A minibinder against the transcriptional regulator YbaQ

The starting design was a 91-residue minibinder that laid a five-stranded sheet across the helices of its target, the HTH-type transcriptional regulator YbaQ from Sulfurospirillum diekertiae. All structures and binding effects here were computed rather than measured, and may be mistaken.

Target sequence: MKMMHREPTHPGVFLEEDYFKPLGLTHEEAAKLLGIDISMLEALLQKELRVSQELAMRLERVFKTEWEFWVNAQRAYDVWRQNQINTNTKV

Starting design: MDEKILELLEEFREEAEEIVRELDTSEGIKVRVQILPGKEETVFIAHVKLENGNFWRLRAIVEDDKIKAMEAELIDADGNSESDEFIELDI

Here is the predicted structure of the unmutated complex.
Amino acid sequence: MKMMHREPTHPGVFLEEDYFKPLGLTHEEAAKLLGIDISMLEALLQKELRVSQELAMRLERVFKTEWEFWVNAQRAYDVWRQNQINTNTKV
Amino acid sequence: MDEKILELLEEFREEAEEIVRELDTSEGIKVRVQILPGKEETVFIAHVKLENGNFWRLRAIVEDDKIKAMEAELIDADGNSESDEFIELDI
């Protein structure tokens, strides 16, 4: 068992890797299932959009996951990203 | 036909619960396990919710009727990204 620190996984990455790819869902199909615009979905998948509680609840209904999981994942990524922005490391 | 997959899923659930007990002092209160039969590989996902509000996400890849690899990621309810957040498991 090997423990590592790395970038926390953005909820959009969880969606793509854990659900869309294994289930064979295109982004158009996934957006339709979630009831959101495909541009909104694509922004989420590129880590440019945050998972709101409303979106997390849609994810719970569609994929049978707890909405708190998605909100927590987004929070972890946000904190990590803010720490990266605050670092003095310029290289 | 699916009897082998169901056996692997139960093995995965048991290993996920044991791994979380070894990694975390907070008690797991709910385990949600999913089979995601993909075009290229079958994926098992477990979301283990803890009393403190954190989740562990466990992901296993199934190939040739065997769990090939497993990873675990802590999803921190407080957004603390400085803890050990990613673990690769040799299974």

Residues belong to the binder unless identified as the target's. In the middle of the sheet, F55, R57 and I75 together covered target F14 and F69, while R57 and R59 formed salt bridges with target D18. On the first strand, Q34 and L36 met target Y19. On the fifth, F86 and E88 paired through their backbones with the target's N-terminal strand. Each new design was made from the best design so far, and its mutations were carried forward only if it improved on that design.

The first design, L36A/E85H, was predicted to bind about as well as the start. Alanine gave up leucine's packing against target Y19 and L23 and touched target P22 instead. H85 gained hydrogen bonds to the target's N-terminal strand, so a gain at one edge may have offset a loss at the other.

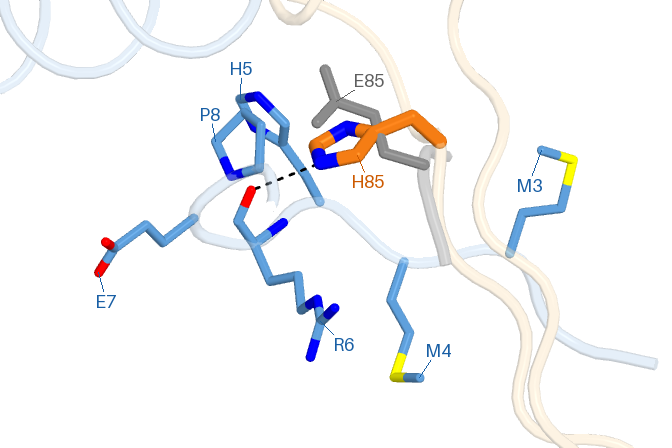
E85H is shown beside target M3 to P8, with the old side chain gray, the new one orange and target residues blue. In every panel, a dashed line is a polar contact in that particular model; the text goes by what most predictions agree on, which may be fewer bonds.

E73L/A77K was predicted to bind worse. On the fourth strand, E73 had made a salt bridge with target R6 and hydrogen bonds with target T9. Leucine can make neither, and kept only the packing against target F14. Loop position 77 scarcely reached the target before or after, making the lost polar contacts the likelier cause.

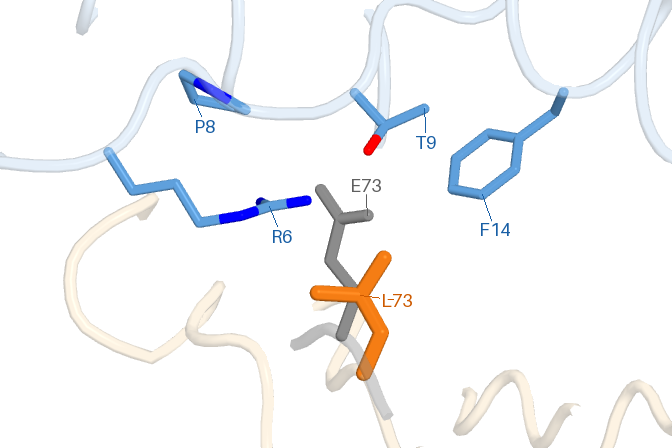
E73L is shown with target R6, P8, T9 and F14.

L36F/R59L/D84S was predicted to be severely damaging. No reliable pose emerged, so the new contacts were unknown. The mutations enlarged a side chain facing target Y19, removed the arginine that held target E17 and D18, and shortened a residue touching target H5. This design alone could not separate their effects.

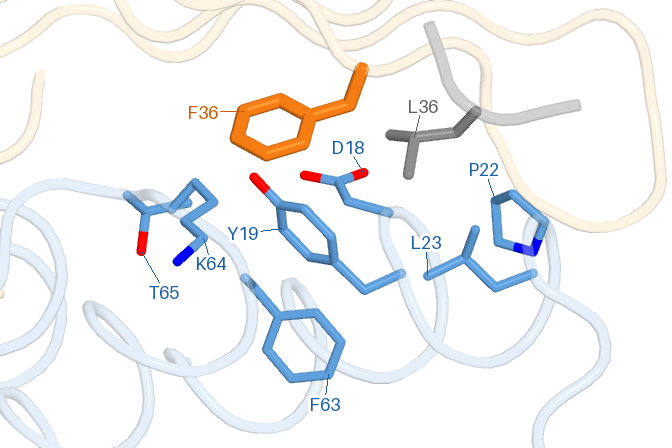
L36F is overlaid on the earlier design's pose, near target Y19, P22 and L23.

K30R/R32L/S83P was predicted to be advantageous and became the best design so far. On the first strand, R30 formed a salt bridge with target E66, which lysine had only grazed. L32 rested against target T65, replacing arginine's contacts with target K64 and E66. Loop residue 83 lost its backbone hydrogen bond to target H5, and neighboring D84 lost contacts too, while A77 gained packing against target N72 and R75. Pairing a charge at 30 with a compact nonpolar group at 32 plausibly helped, although no mutation was tested alone.

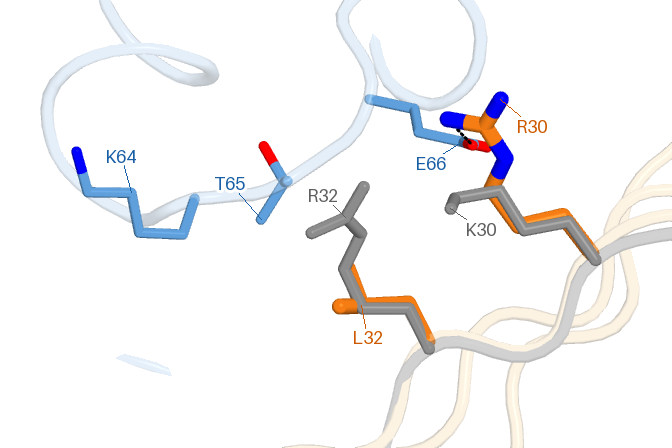
R32L and K30R are shown with target K64, T65 and E66.

Adding G53A/D76N was predicted to be tolerated, without benefit. Residue 53 kept its hydrogen bond to target N72, which uses the binder's backbone and evidently did not require glycine. Residue 76 stayed at the fringe of the interface.

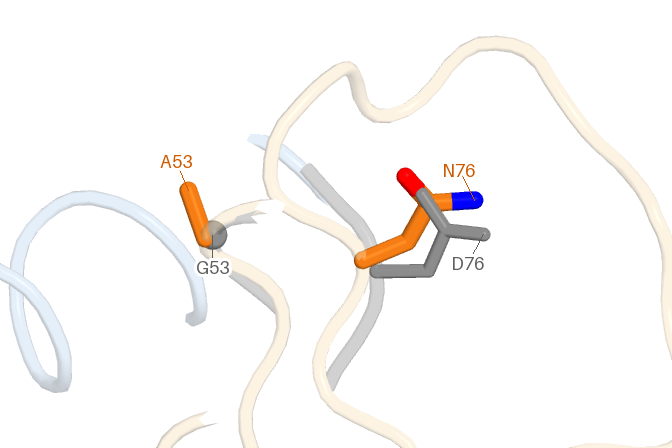
G53A and D76N are shown with no target residue close enough to draw.

With I45H/D76I, predicted binding was far worse. H45, on the second strand, still lay against target D18, and I76 gained a backbone hydrogen bond to target R75. However, G53 and A77 lost their hold on target N72, and Q34 its packing against target Y19. These scattered losses suggest that the sheet sat less well, through either mutation or both.

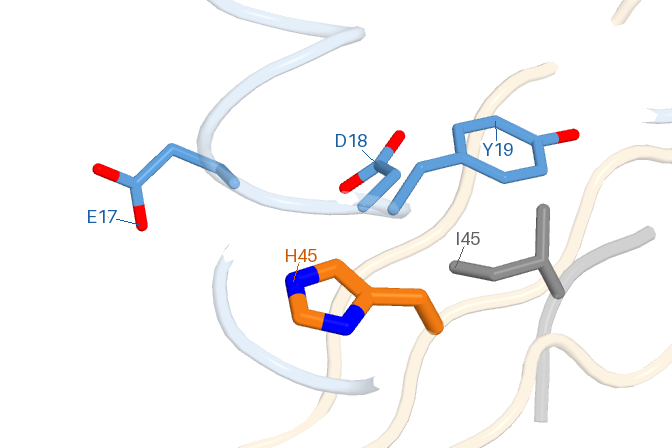
I45H is shown beside target E17, D18 and Y19.

S81G/I87V was predicted to bind better, and both mutations joined K30R/R32L/S83P in the best design so far. I87 had made no consistent contact in the parent design, whereas V87 nestled against target M1 and M3. Next to it, E88 regained its backbone pairing with target K2, and P83 now touched target H5. G81 only skimmed the target helix around W80. Valine suits strands and glycine frees a loop, so either could have helped seat the fifth strand.

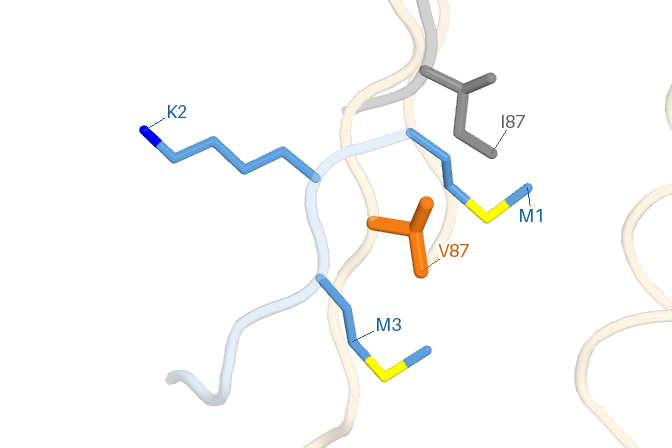
I87V is shown with target M1, K2 and M3, with the old binder overlaid on the new pose.

D76N/E85W/F86L was predicted to be damaging. L86 kept the backbone pairing with target M4 and the packing against target M4 and R6, and W85 added contact with target M3. N76 had no lasting contact, and A77 slipped away from target R75. The contacts do not clearly explain the decline, though the earlier tolerance of D76N points toward the fifth-strand mutations.

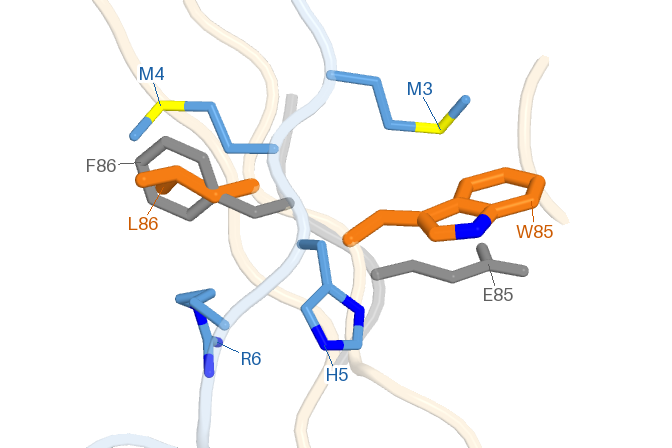
F86L and E85W are shown along target M3 to R6.

For D76P/F86V, the prediction was much worse binding, with no dependable pose. Proline removes a backbone hydrogen-bond donor and may have distorted the fourth strand. Valine offers less surface than the phenylalanine that had lain against target M4 and R6. Either could have been responsible.

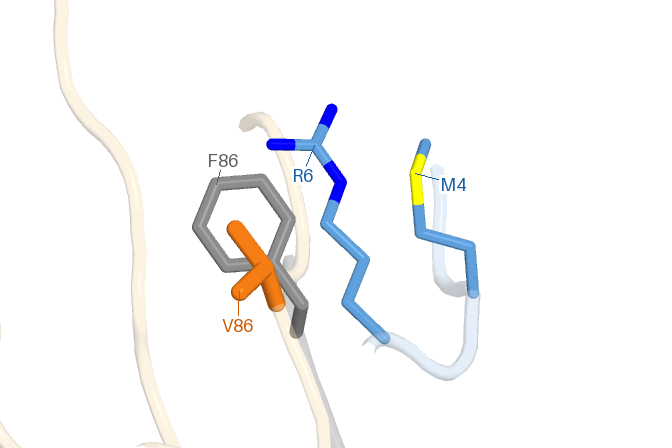
F86V is overlaid on the earlier design's pose, beside target M4 and R6.

F55L/E73L/E85Q was also predicted to bind far worse, and could not be placed with confidence. F55 had spanned target E66, E68 and F69 from the third strand, and E73 had hydrogen-bonded to target T9, whereas E85 had hardly touched the target. Losing an aromatic face and a polar anchor together was the likely cost.

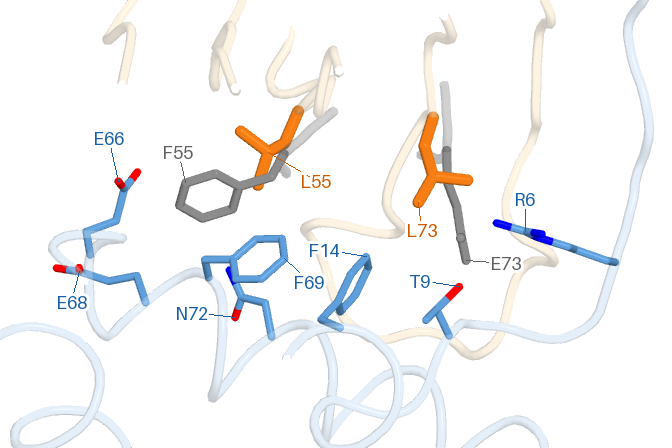
E73L and F55L are shown with target T9, F14, E66, E68 and F69.

L32R/E88T weakened predicted binding. The restored R32 traded packing against target T65 for a salt bridge with target E66, and R30 lost its packing on that glutamate. T88 preserved the backbone pairing with target K2 but lost the contact with target M4 and the salt bridge to target R6. Although E73 picked up a bridge to that arginine, the new charge pairs apparently did not compensate.

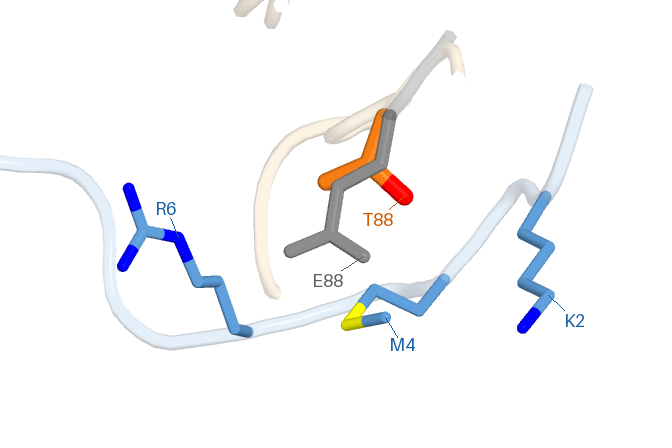
E88T is shown with target K2, M4 and R6.

L36F/D84S was predicted to be tolerated and was not kept. F36 covered target Y19, P22 and L23 as leucine had, and S84 retained the backbone pairing with target R6 and the packing against target P8. This casts suspicion on R59L in the earlier L36F/R59L/D84S design, although that one had a different parent.

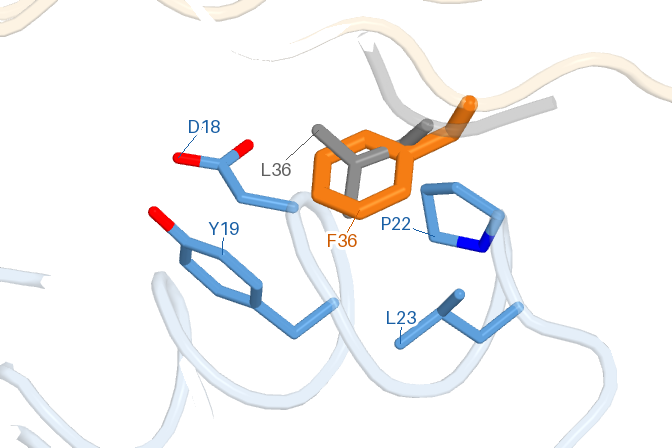
L36F is shown with target D18, Y19, P22 and L23.

L32R/L36F/F86V was predicted to be highly damaging and gave no trustworthy pose. L36F had just been tolerated, and L32R had accompanied a smaller decline. Both designs containing F86V had now lacked a reliable pose, suggesting that target M4 and R6 need a larger side chain against them.

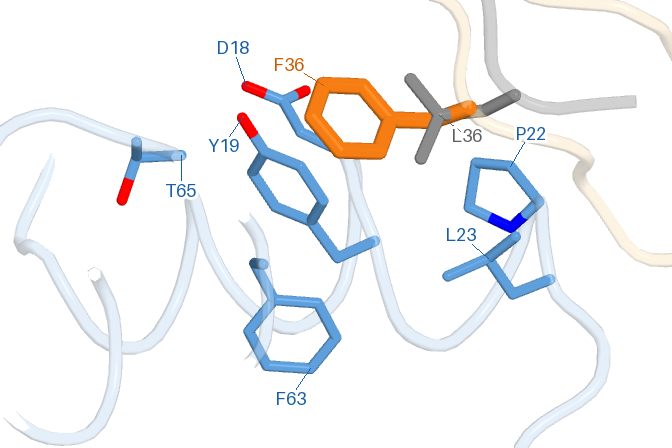
L36F is overlaid on the earlier design's pose, among target Y19, P22, L23 and F63.

L32R/N54D was predicted to bind worse. Arginine again left target T65 for target E66, and A77 lost its packing against target N72 and R75. Residue 54 made no stable contact in either form. Leucine therefore seems the better partner for R30, though an indirect effect of the new aspartate remains possible.

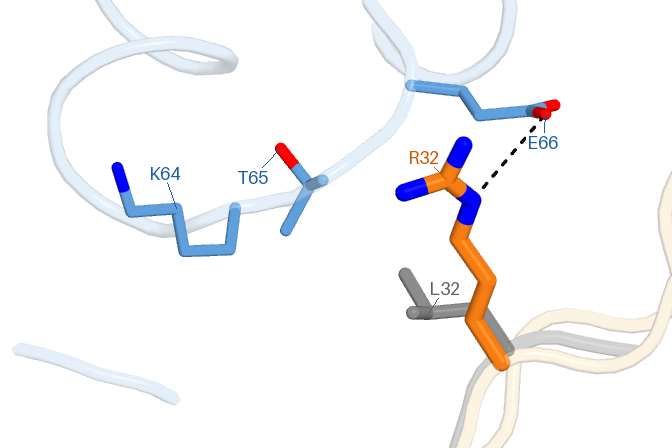
L32R is shown beside target K64, T65 and E66.

Q34W/P83Y brought a large drop in predicted binding. Q34 had hydrogen-bonded to target Y19 and the backbone of target F63. Tryptophan, much bulkier and lacking the amide, found no steady contact, and nearby L36 lost target Y19 as well. Y83 merely brushed target H5, where proline had packed against target H5 and R6. Both edges of the sheet thus lost contacts.

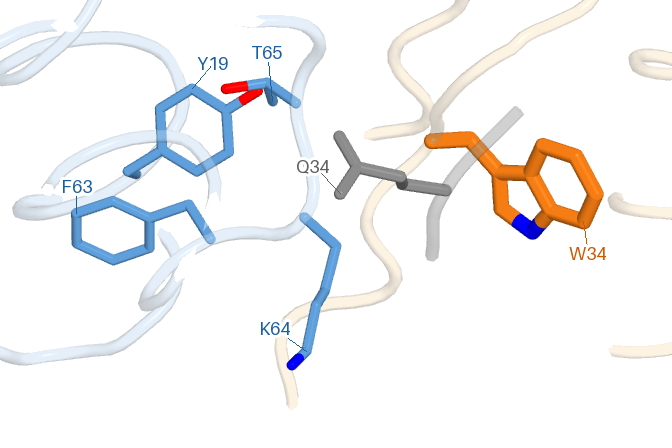
Q34W is shown with target Y19, F63, K64 and T65.

L23K/R57M/A77L was predicted to be strongly damaging. M57 still covered target F14 and F69 but could not form the salt bridge with target D18, and R59 lost its hydrogen bond to target E17. In the binder's helix, K23 gave up leucine's contact with target M1, while L77 kept its packing but lost a backbone hydrogen bond to target R75. The missing charge at 57 is a plausible cause, but it was not isolated.

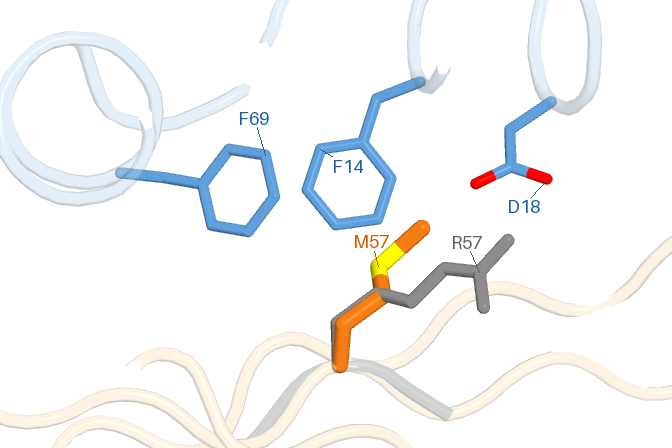
R57M is shown with target F14, D18 and F69.

R30H/D84R left predicted binding about unchanged. R84 kept the backbone pairing with target R6 and the packing against target P8 despite the reversed charge. H30 lost the salt bridge to target E66, while E73 gained one to target R6. The bridge from position 30 therefore appeared dispensable, at least in this combination.

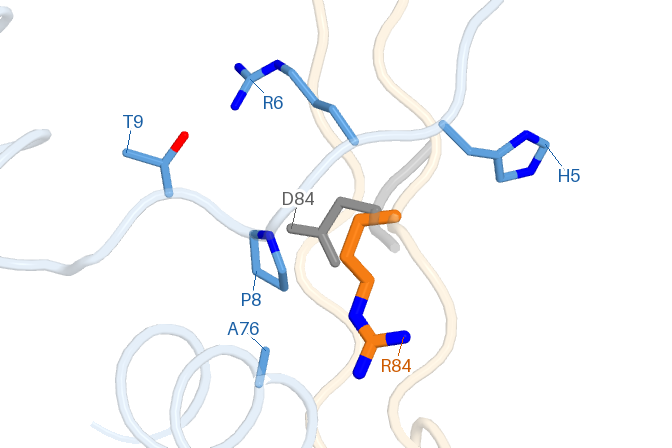
D84R is shown with target H5, R6, P8 and T9.

F55L/E82D/P83D was predicted to bind much worse. L55 reached only target F69, losing target E66 and E68, and R30 and L32 lost their packing in the same region. In the loop, D83 gave up proline's packing against target H5 and R6, while residue 82 remained peripheral. Both designs with F55L fared very poorly, which suggests that the ring matters, although both carried other mutations.

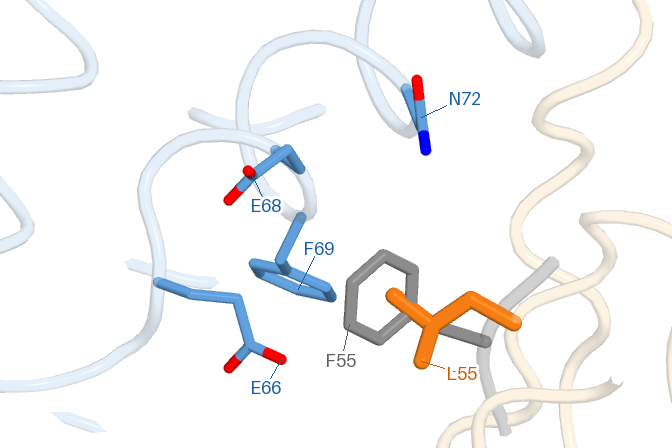
F55L is shown with target E66, E68, F69 and N72.

The best design overall carried K30R/R32L/S81G/S83P/I87V. It was predicted to bind better than the start, with a confidently modelled interface.

Final design: MDEKILELLEEFREEAEEIVRELDTSEGIRVLVQILPGKEETVFIAHVKLENGNFWRLRAIVEDDKIKAMEAELIDADGNGEPDEFVELDI

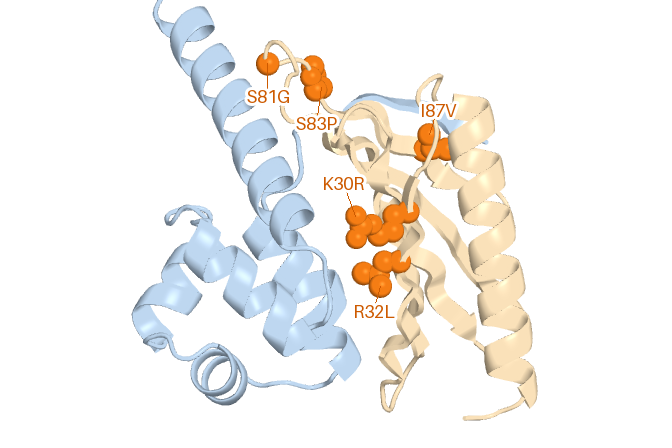
The final complex is shown with the target pale blue, the binder pale orange and the side chains that differ from the start as orange spheres.

For this target, the predictions favor a sheet that covers target F14 and F69 with an aromatic residue at 55, an arginine at 57 and a hydrophobic residue at 75, although 75 was never varied. Around that center they favor specific polar partners: arginines at 57 and 59 for target D18, glutamine at 34 for target Y19 and F63, and glutamate at 73 for target T9. On the first strand, leucine suits position 32, and either leucine or phenylalanine suits 36.

They also favor a fifth strand paired with the target's N-terminal strand, carrying phenylalanine at 86, valine at 87 and glutamate at 88, after a loop with glycine at 81 and proline at 83. Positions 53 and 84, which hydrogen-bond through the backbone, allow some freedom, as does 30. Because the mutations came in groups, each preference is an inference. On that footing, the predictions argue against shrinking the rings at 55 and 86, replacing the polar anchors with hydrophobic side chains, crowding position 34, or putting proline into the fourth strand.